# Mutating an antibody Fv against replication factor A protein 3

The target was replication factor A protein 3 from Agaricomycetes, or possibly one domain of it. This protein is the small subunit of a eukaryotic complex that binds single-stranded DNA.

Target sequence: MAEHVSTRVNSARLPQYVGRTVRLACKVLKLQGETALVEASDGGQVHVRLTRDANVTDTYIEVIGSVLDESTIKMMACINMGSHLNMQLVNDTIELVHDPRFMGRIF

Starting Fv: VH: QVQLVQSGAEVKKPGSSVKVSCKASGYSFSKDRIHWVRQAPGQGLEWMGIINVKYGTRYYNQRFKGRVTITADESTSTAYMELSSLRSEDTAVYYCARQGIYNPDNIYWGQGTLVTVSS VL: DIVMTQTPLSLSVTPGQPASISCRSSQSLLIVDGSNLLHWYLQKPGQSPQLLIYKASNRFSGVPDRFSGSGSGTDFTLKISRVEAEDVGVYYCMQSLLFPYTFGQGTKLEIK

A model of the two together, with the target as the first chain:
């Protein structure tokens, strides 16, 4: 996936992407000043360092950001995705993208 | 209906290890998160950790870190919890509990496994 | 870790009378979708725990309507409008906001 700006991941794949930009679909659990606690599509918990200009308004968002460590992302952008998202479908799609048999061609 | 059947009671010496199994029947195990919870005699419930069966993602209560290992075998629909360096304080009933990824409010418990650690 | 504190720890109730159990968390369990990640379990004598109430106020399937849950944030209550003999056991609140998940100490309900 060298030609994509950012790869969609779940929490289990964050360690492999430290230092890289990713997309994380997640459910916002709490907003805590300059940070958010979120739940990724595979159920893992991730800490997000928010930008000053972040407009997190929905329960479900996609975070575009740099992976700081195995459980932390520094936000670059946020896409608000409404009050409902099929996280099962999202996670299954992410796992297909990362499956060598499918070569990431969909994303 | 969904059932979780755990392995039988065990008596162990201090310093040894125990591995408790939790077998699901009547459904696909790969759609579950499996929790492990223990209860010492006359005491409350203590959460030990969780595994997402499909992805292998594990989280452990730090109180047990280094002594507990949670695994799952999707092909046999069986989850395992291994506790090492056993102490008398580890005498407890050990429960597995199933939580579906798609229906996270559906939580089913195994029957419990008594592990007794004595000299 | 989020500390869960139940009161009372023991409760003795005449059949047909109401009962009330409090649970307090050391931090708010309210999430942005408006739900609270607080759950109530009953462990009857000799049995595994069973879910009664999930997300503070939702009765689990098959739970009698004499059980109700309420509260938000850090303070939660389980109520039994009319206690019956089958309600004997230990009641636990549990939070599922942060790992490790944690339980209250338990409230033992007995019949007078």
């Amino acid at each position: 996936m060298a030609e994509h700006v950012s790869t969609r991941v779940n929490s289990a794949r964050l360690p492999q992407y430290v230092g890289r930009t990713v997309r994380l679909a997640c459910k916002v659990l709490k907003l805590q000043g300059e940070t958010a606690l979120v739940e990724a599509s595979d159920g893992g918990q991730v800490h997000v360092r928010l930008t000053r200009d972040a407009n997190v308004t929905d329960t479900y968002i996609e975070v575009i950001g740099s992976v700081l460590d195995e459980s932390t992302i520094k936000m670059m952008a946020c896409i608000n995705m409404g009050s409902h998202l099929n996280m099962q479908l999202v996670n299954d799609t992410i796992e297909l993208v990362h499956d060598p048999r499918f070569m990431g061609r969909i994303f | 209906q969904v059932q979780l059947v755990q392995s039988g009671a065990e008596v162990k010496k201090p310093g040894s290890s125990v591995k408790v199994s939790c077998k699901a029947s009547g459904y696909s195990f790969s759609k579950d998160r499996i929790h492990w919870v223990r209860q010492a005699p006359g005491q409350g419930l203590e959460w030990m950790g969780i595994i997402n069966v499909k992805y292998g993602t594990r989280y452990y209560n730090q109180r047990f870190k280094g002594r507990v290992t949670i695994t799952a075998d999707e092909s046999t629909s069986t989850a395992y919890m291994e506790l090492s360096s056993l102490r008398s304080e580890d005498t407890a009933v050990y429960y597995c509990a199933r939580q579906g990824i798609y229906n996270p409010d559906n939580i089913y418990w195994g029957q419990g496994t008594l592990v007794t650690v004595s000299s | 870790d989020i500390v869960m504190t139940q009161t009372p720890l023991s409760l003795s109730v005449t059949p047909g009378q109401p009962a009330s159990i409090s649970c307090r968390s050391s931090q708010s369990l309210l999430i942005v979708d408006g739900s609270n990640l607080l759950h109530w379990y009953l462990q009857k004598p000799g049995q595994s725990p069973q879910l009664l109430i999930y997300k503070a106020s939702n009765r689990f399937s098959g739970v009698p309507d004499r059980f109700s849950g309420s509260g938000s944030g850090t303070d939660f209550t389980l109520k039994i409008s009319r206690v019956e003999a089958e309600d004997v056991g230990v009641y636990y609140c549990m939070q599922s906001l942060l790992f490790p998940y944690t339980f209250g100490q338990g409230t033992k309900l007995e019949i007078k």

Residues are numbered sequentially along each chain, not by an antibody scheme. All structures and binding effects described here were computed, and none was measured.

The site on the target included a strand running from Lys27 to Leu31, a stretch from Ser41 to Gln45, and a helical face bearing Met87, Gln88, Asn91, Asp92 and Glu95, with Asn10 and Ala12 nearby. In the starting model, the light chain lay against the strands, while the heavy chain met Asp42 and the helical face.

## 1. Heavy-chain p.Ile101Val

The prediction for heavy-chain p.Ile101Val on the target was a probable wash against the starting design. Ile101, in CDR-H3, had no consistent contact with the target, and valine only grazed target Gln88. Both side chains are branched and nonpolar, and trimming one carbon at the margin of the interface apparently mattered little. Isoleucine stayed.

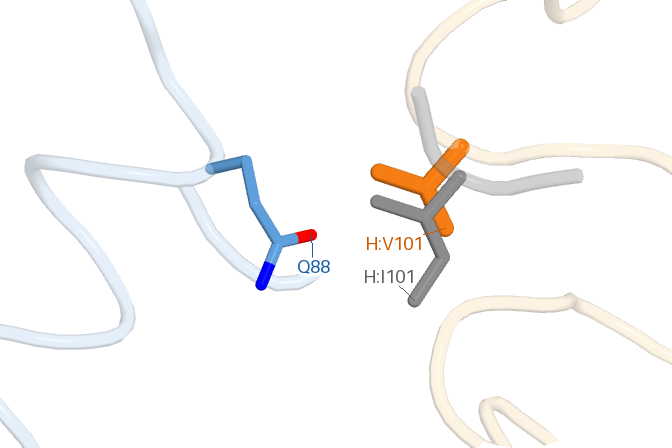
Heavy-chain p.Ile101Val near target Gln88, with the old side chain in gray, the new one in orange and the target in blue. These views use one predicted model apiece and draw its polar contacts as dashes; the discussion ignores those that don't recur across predictions.

## 2. Light-chain p.Leu97Ile

When light-chain p.Leu97Ile was made in the starting binder, predicted binding went down. Leu97 in CDR-L3 had rested against target Lys30 and Leu37, with its backbone hydrogen-bonded to target Gln45. The variant could not be placed reliably, so its contacts were unknown. Isoleucine branches closer to the backbone than leucine does, which may have spoiled the fit despite their equal size.

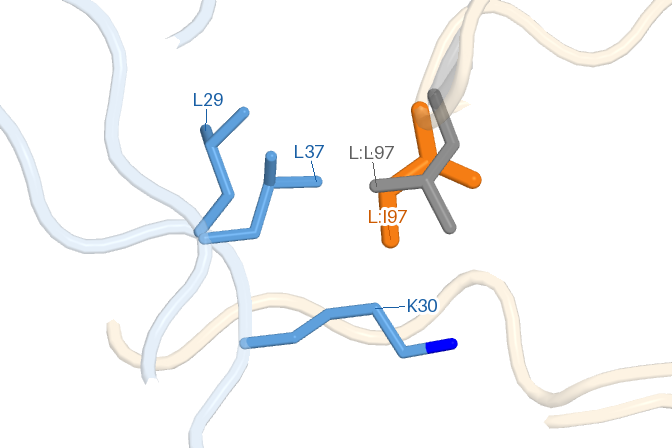
Light-chain p.Leu97Ile with target Leu29, Lys30 and Leu37.

## 3. Light-chain p.Asp33Ser

The light-chain p.Asp33Ser variant was compared with the best design so far, and its predicted binding was judged worse. Asp33 in CDR-L1 had formed a salt bridge with target Lys27. No dependable arrangement emerged for serine, which is shorter and uncharged. Light-chain Lys55 also lay near target Lys27, so the aspartate may have been easing repulsion between those positive charges.

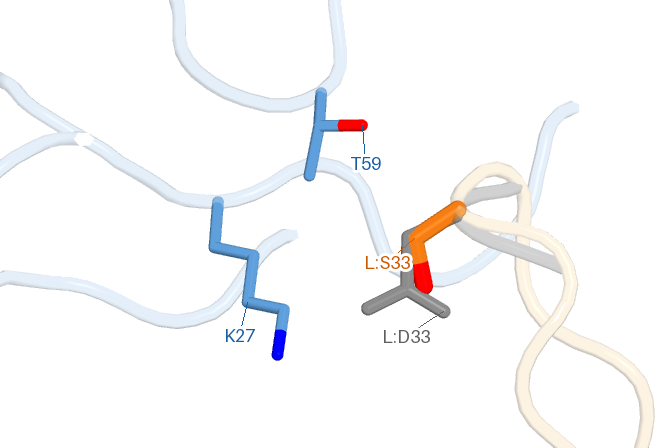
Light-chain p.Asp33Ser with target Lys27 and Thr59.

## 4. Light-chain p.Asp33Tyr

Relative to the best design so far, light-chain p.Asp33Tyr was predicted to disfavor complex formation. Again, the variant's position on the target was uncertain. A small side chain and a large aromatic one had now both fallen short, suggesting that the missing ingredient was the negative charge opposite target Lys27.

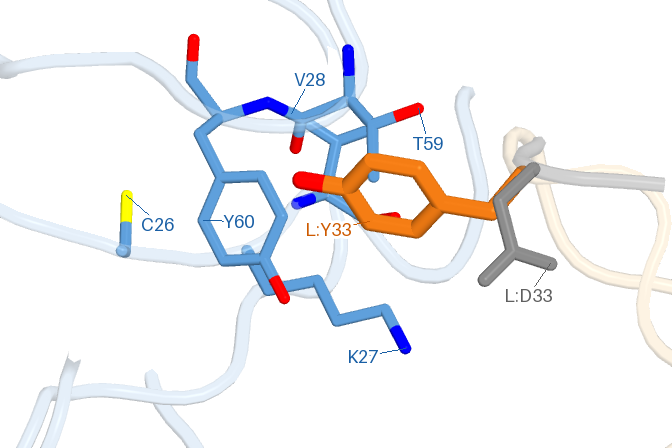
Light-chain p.Asp33Tyr overlaid on the earlier design's pose, with target Lys27, Val28, Thr59 and Tyr60.

## 5. Heavy-chain p.Thr57Asp

Once heavy-chain p.Thr57Asp was in place, the binder was expected to bind the target more loosely. Thr57 in CDR-H2 had brushed target Ala12 and Asp42, and the variant gave no trustworthy geometry. A new carboxylate near target Asp42 could have caused repulsion. The starting design remained the best so far.

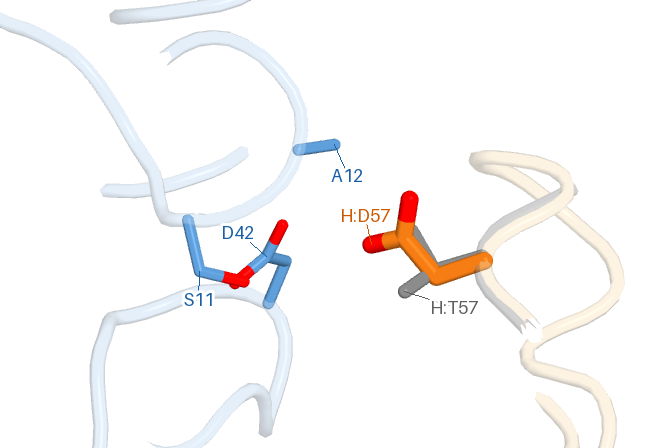
Heavy-chain p.Thr57Asp overlaid on the earlier design's pose, with target Ser11, Ala12 and Asp42.

## 6. Heavy-chain p.Arg33Phe

The binder with heavy-chain p.Arg33Phe was predicted to outbind the best design so far. Arg33 in CDR-H1 had only skimmed target Glu39 and Gly43, whereas phenylalanine settled against Gly43. Glycine leaves its backbone accessible, and a flat ring plausibly covered that surface better than a flexible, charged side chain. The gain came even though light-chain Leu98 lost its packing against target Leu37. The mutation was carried forward.

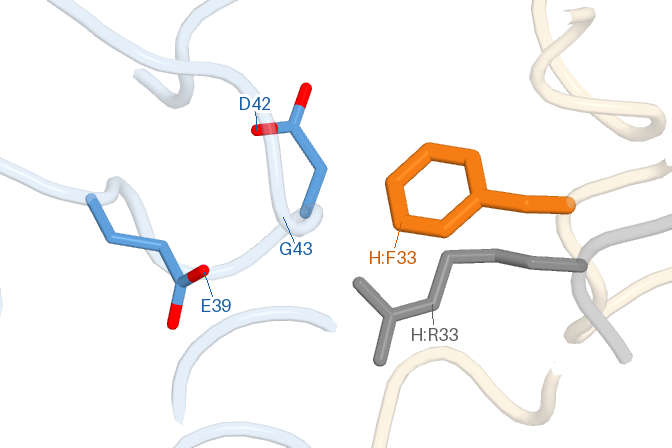
Heavy-chain p.Arg33Phe with target Glu39, Asp42 and Gly43.

## 7. Heavy-chain p.Tyr55Lys

The forecast for heavy-chain p.Tyr55Lys on the target was a probable impairment, and a large one. In the best design so far, this CDR-H2 tyrosine hydrogen-bonded to target Asn10, Asn91 and Glu95 and lay against Ala12, Asp42 and Glu95. The lysine variant could not be positioned with confidence. Although the nearby acidic residues might seem to invite a positive charge, lysine probably could not replace a rigid ring carrying a well-placed hydroxyl.

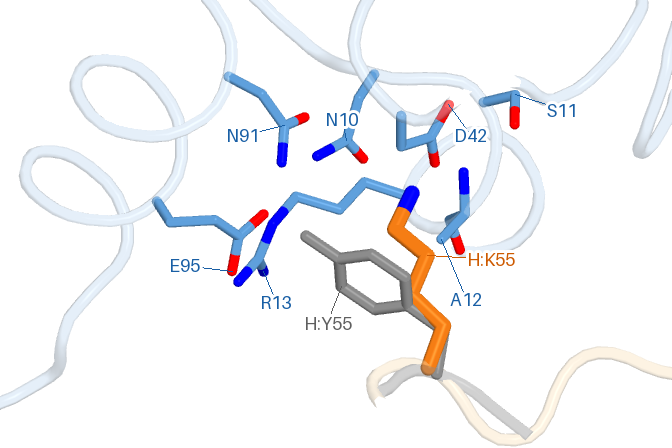
Heavy-chain p.Tyr55Lys overlaid on the earlier design's pose, with target Asn10, Ala12, Asp42, Asn91 and Glu95.

## 8. Heavy-chain p.Tyr102Leu

When heavy-chain p.Tyr102Leu was made in this binder, computed binding fell sharply. Tyr102 in CDR-H3 had hydrogen-bonded to the backbone of target Ser41 while pressing against Met87 and Gln88. The variant's binding geometry was unresolved. Leucine is hydrophobic but lacks tyrosine's reach and hydroxyl, so it probably could not link the target's loop and helix in the same way.

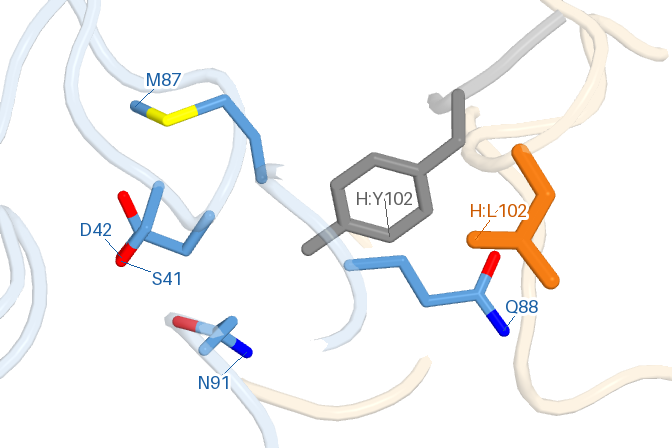
Heavy-chain p.Tyr102Leu overlaid on the earlier design's pose, with target Ser41, Met87 and Gln88.

## 9. Heavy-chain p.Lys54Arg

The heavy-chain p.Lys54Arg variant was assessed against the best design so far, and its predicted binding was judged better. Lys54 in CDR-H2 had formed a salt bridge with target Asp92 at the start, but by this stage it merely grazed Glu95. Arginine lightly touched target Asn91, Asp92 and Glu95. Its broader charged group may have suited this acidic face, though such faint contacts did not fully explain the gain. The mutation was kept alongside heavy-chain p.Arg33Phe.

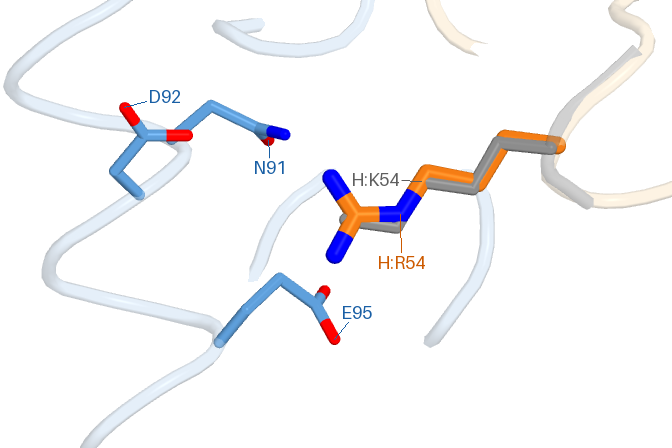
Heavy-chain p.Lys54Arg with target Asn91, Asp92 and Glu95.

## 10. Light-chain p.Leu97Ser

Relative to the best design so far, light-chain p.Leu97Ser seemed in the model to strongly disfavor complex formation. Leucine had still been leaning on target Lys30, with its backbone bonded to target Gln45. No reliable placement was found for serine, which offers little nonpolar surface to the hydrocarbon stem of a lysine. Together with the isoleucine result, this suggested that both leucine's bulk and its shape mattered.

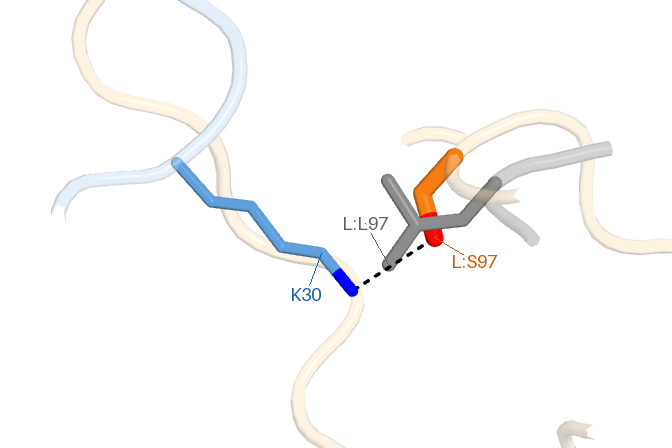
Light-chain p.Leu97Ser with target Lys30.

## 11. Light-chain p.Phe99Arg

Once light-chain p.Phe99Arg was introduced, the binder was predicted to bind much more tightly. Phe99 in CDR-L3 had originally rested on target Gln45 but no longer held a lasting contact. Arginine just reached target Gly43, and elsewhere heavy-chain Thr57 came to pack against target Ala12.

These small changes did not account for so large an effect. One possibility was that an underused hydrophobic ring had given way to a positive charge in the neighborhood of target Glu39 and Asp42, although no salt bridge appeared. The mutation was carried forward.

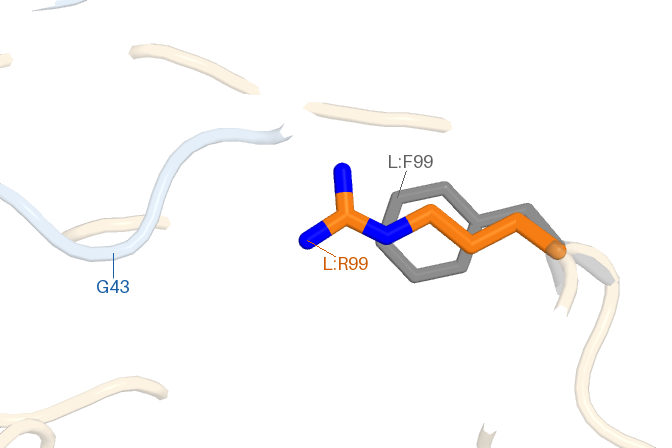
Light-chain p.Phe99Arg with target Gly43.

## 12. Light-chain p.Leu30Asp

The binder with light-chain p.Leu30Asp roughly matched the best design so far in predicted binding. This CDR-L1 position hydrogen-bonded to target Lys30 through its backbone both before and after the mutation. The added negative charge formed no salt bridge with that lysine, and the backbone bond presumably depended little on the side chain. Leucine was retained.

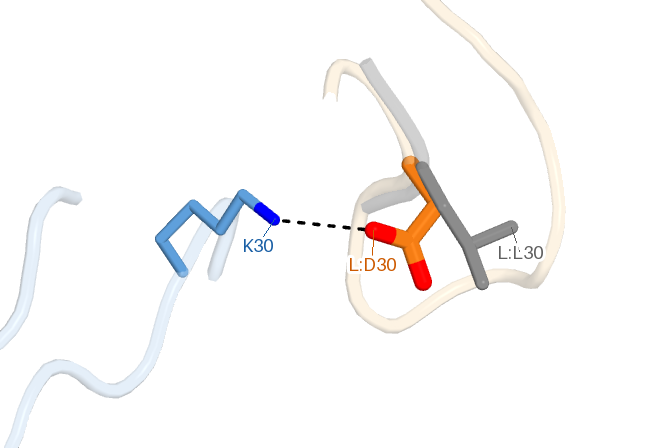
Light-chain p.Leu30Asp with target Lys30.

## 13. Heavy-chain p.Tyr102Met

For heavy-chain p.Tyr102Met on the target, the prediction was a probable severe impairment. Tyrosine had been nestled against target Ser41, Met87 and Gln88 and hydrogen-bonded to the Ser41 backbone. Methionine kept only the packing against Met87. A flexible, nonpolar side chain could apparently reach the helix but could not also hold the loop.

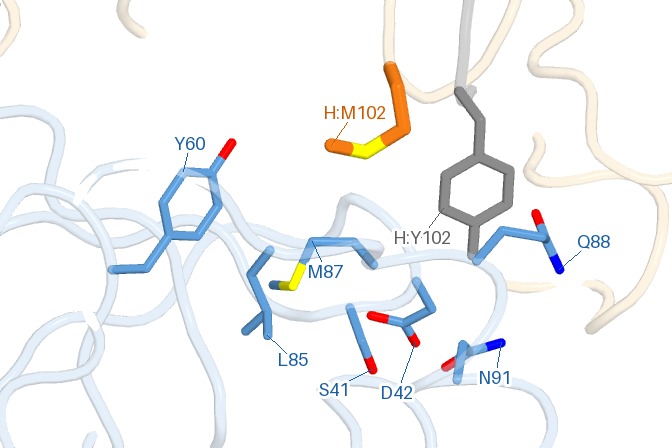
Heavy-chain p.Tyr102Met with target Ser41, Met87, Gln88 and their neighbors.

## 14. Heavy-chain p.Tyr102Leu

When heavy-chain p.Tyr102Leu was made again, now alongside both new arginines, predicted binding dropped steeply. Leucine packed against target Gln88 but gave up Ser41 and Met87. Heavy-chain Tyr55 also lost its hydrogen bonds to target Asn10 and Glu95 and its packing against Ala12.

Tyr55 did gain packing against target Asn91, and heavy-chain Arg54 formed a salt bridge with target Asp92, but these did not compensate. Tyr102 may therefore have helped to seat CDR-H2 as well as making its own contacts.

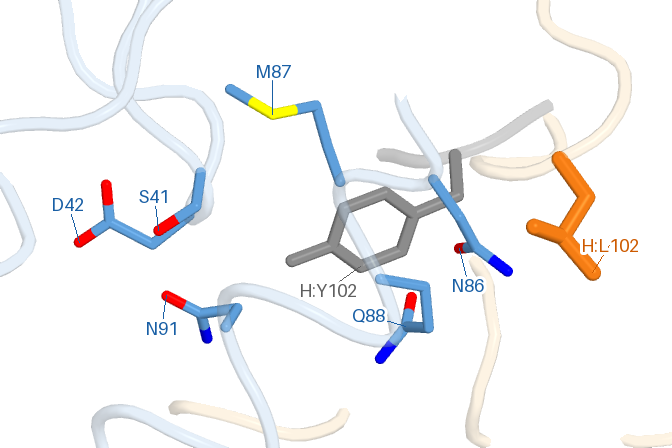
Heavy-chain p.Tyr102Leu with target Ser41, Met87, Gln88 and Asn91.

## 15. Heavy-chain p.Lys31Asn

The heavy-chain p.Lys31Asn variant was weighed against the best design so far, and its computed binding was judged about equivalent. Lys31 in CDR-H1 had lain against target Gln88, which the shorter asparagine scarcely reached. Meanwhile, heavy-chain Arg54 gained a salt bridge with target Asp92. The changes may have offset each other, or each may have been minor. The mutation was not kept.

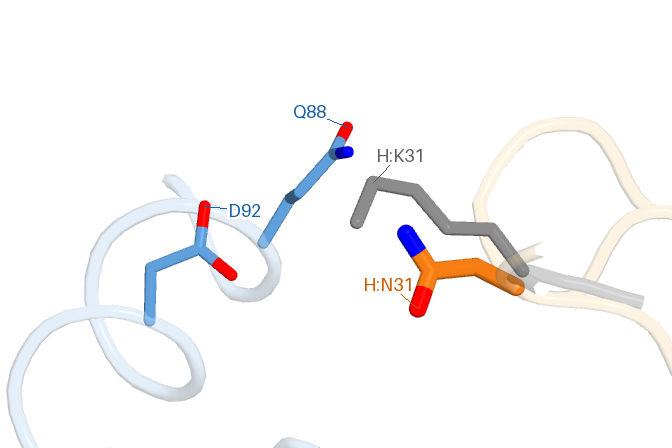
Heavy-chain p.Lys31Asn with target Gln88 and Asp92.

## 16. Heavy-chain p.Lys31Leu

Relative to the best design so far, heavy-chain p.Lys31Leu was predicted to leave complex formation essentially unaffected. Leucine also made only glancing contact with target Gln88, this time with no new salt bridge elsewhere. Charged, polar and nonpolar side chains had fared alike, implying that lysine's packing contributed little. Lysine stayed.

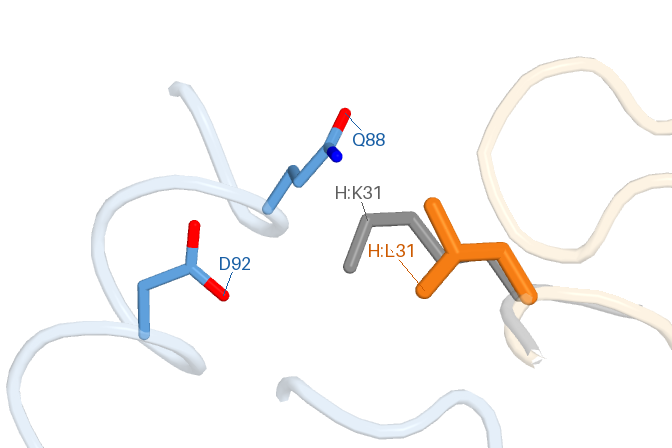
Heavy-chain p.Lys31Leu with target Gln88 and Asp92.

## 17. Light-chain p.Leu30Met

Once light-chain p.Leu30Met was in place, the binder was expected to bind much as before. The backbone hydrogen bond to target Lys30 persisted. Light-chain Asp33 lost its packing against target Lys27, though not its salt bridge, at no evident cost. As with aspartate, the side chain at position 30 seemed unimportant, and leucine was retained.

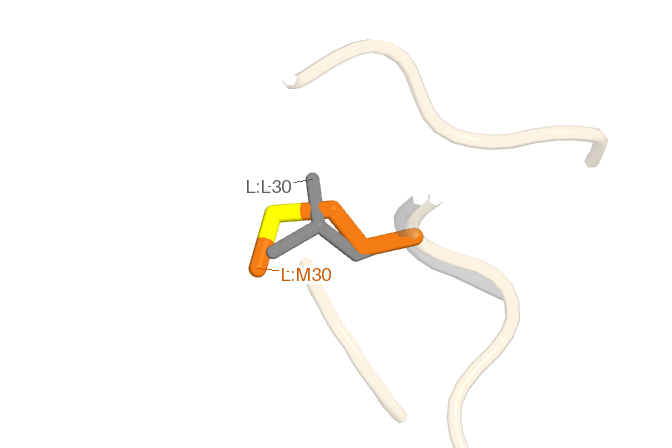
Light-chain p.Leu30Met, with no target residue near enough to be drawn.

## 18. Heavy-chain p.Tyr55Trp

The binder with heavy-chain p.Tyr55Trp was predicted to underperform the best design so far by a wide margin. Tryptophan still lay against target Ala12 and Glu95, but it lost tyrosine's packing against Asp42 and its hydrogen bonds to Asn10, Asn91 and Glu95. An aromatic ring alone was apparently insufficient. Both this result and the lysine result pointed to a need for tyrosine's particular shape and hydroxyl.

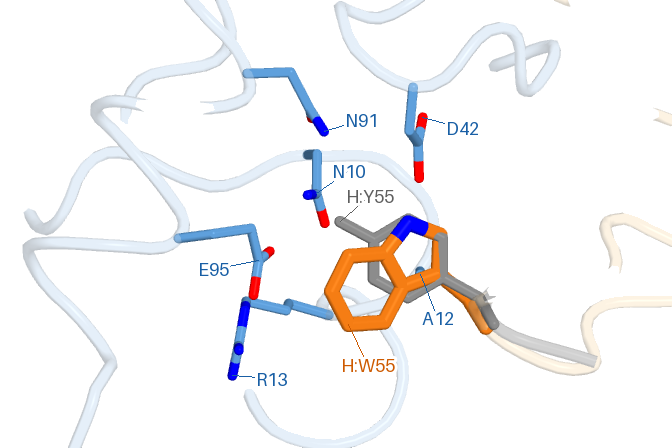
Heavy-chain p.Tyr55Trp with target Asn10, Ala12, Asp42, Asn91 and Glu95.

## The final design and what the predictions favored

Design 11 was the best overall, with predicted binding far better than that of the starting Fv. It carried heavy-chain p.Arg33Phe + heavy-chain p.Lys54Arg + light-chain p.Phe99Arg.

Final Fv: VH: QVQLVQSGAEVKKPGSSVKVSCKASGYSFSKDFIHWVRQAPGQGLEWMGIINVRYGTRYYNQRFKGRVTITADESTSTAYMELSSLRSEDTAVYYCARQGIYNPDNIYWGQGTLVTVSS VL: DIVMTQTPLSLSVTPGQPASISCRSSQSLLIVDGSNLLHWYLQKPGQSPQLLIYKASNRFSGVPDRFSGSGSGTDFTLKISRVEAEDVGVYYCMQSLLRPYTFGQGTKLEIK

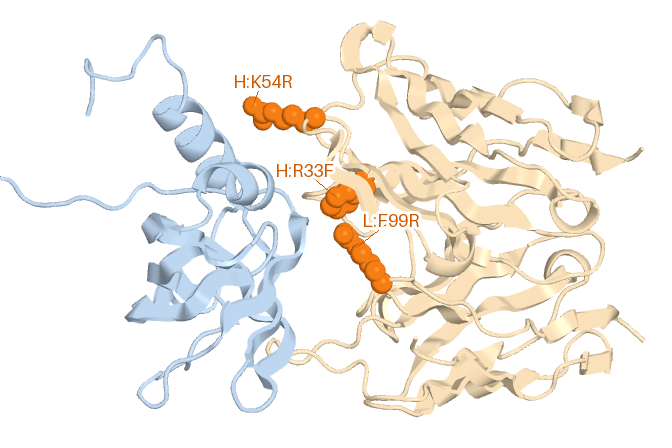
The whole final complex, with the target in pale blue, the binder in pale orange and the side chains that differ from the start as orange spheres.

The predictions favored tyrosines at heavy-chain positions 55 and 102, where they combined packing with hydrogen bonds across the target's loops and helical face. Along the strand, they favored a negative charge at light-chain 33 opposite target Lys27 and leucine at light-chain 97 against target Lys30. Hydrogen bonds from heavy-chain Asn52 and the backbones of light-chain Ser28 and Val32 also featured in the modelled interface, though those positions were never varied.

The predicted gains came at positions that were making little contact: phenylalanine at heavy-chain 33 over target Gly43, and arginines at heavy-chain 54 and light-chain 99, near acidic parts of the target. Heavy-chain 31 and 101 and light-chain 30 tolerated the mutations tried without benefit. The predictions argued against replacing either tyrosine, reshaping or shrinking light-chain Leu97, neutralizing light-chain Asp33, or placing aspartate at heavy-chain 57 beside target Asp42.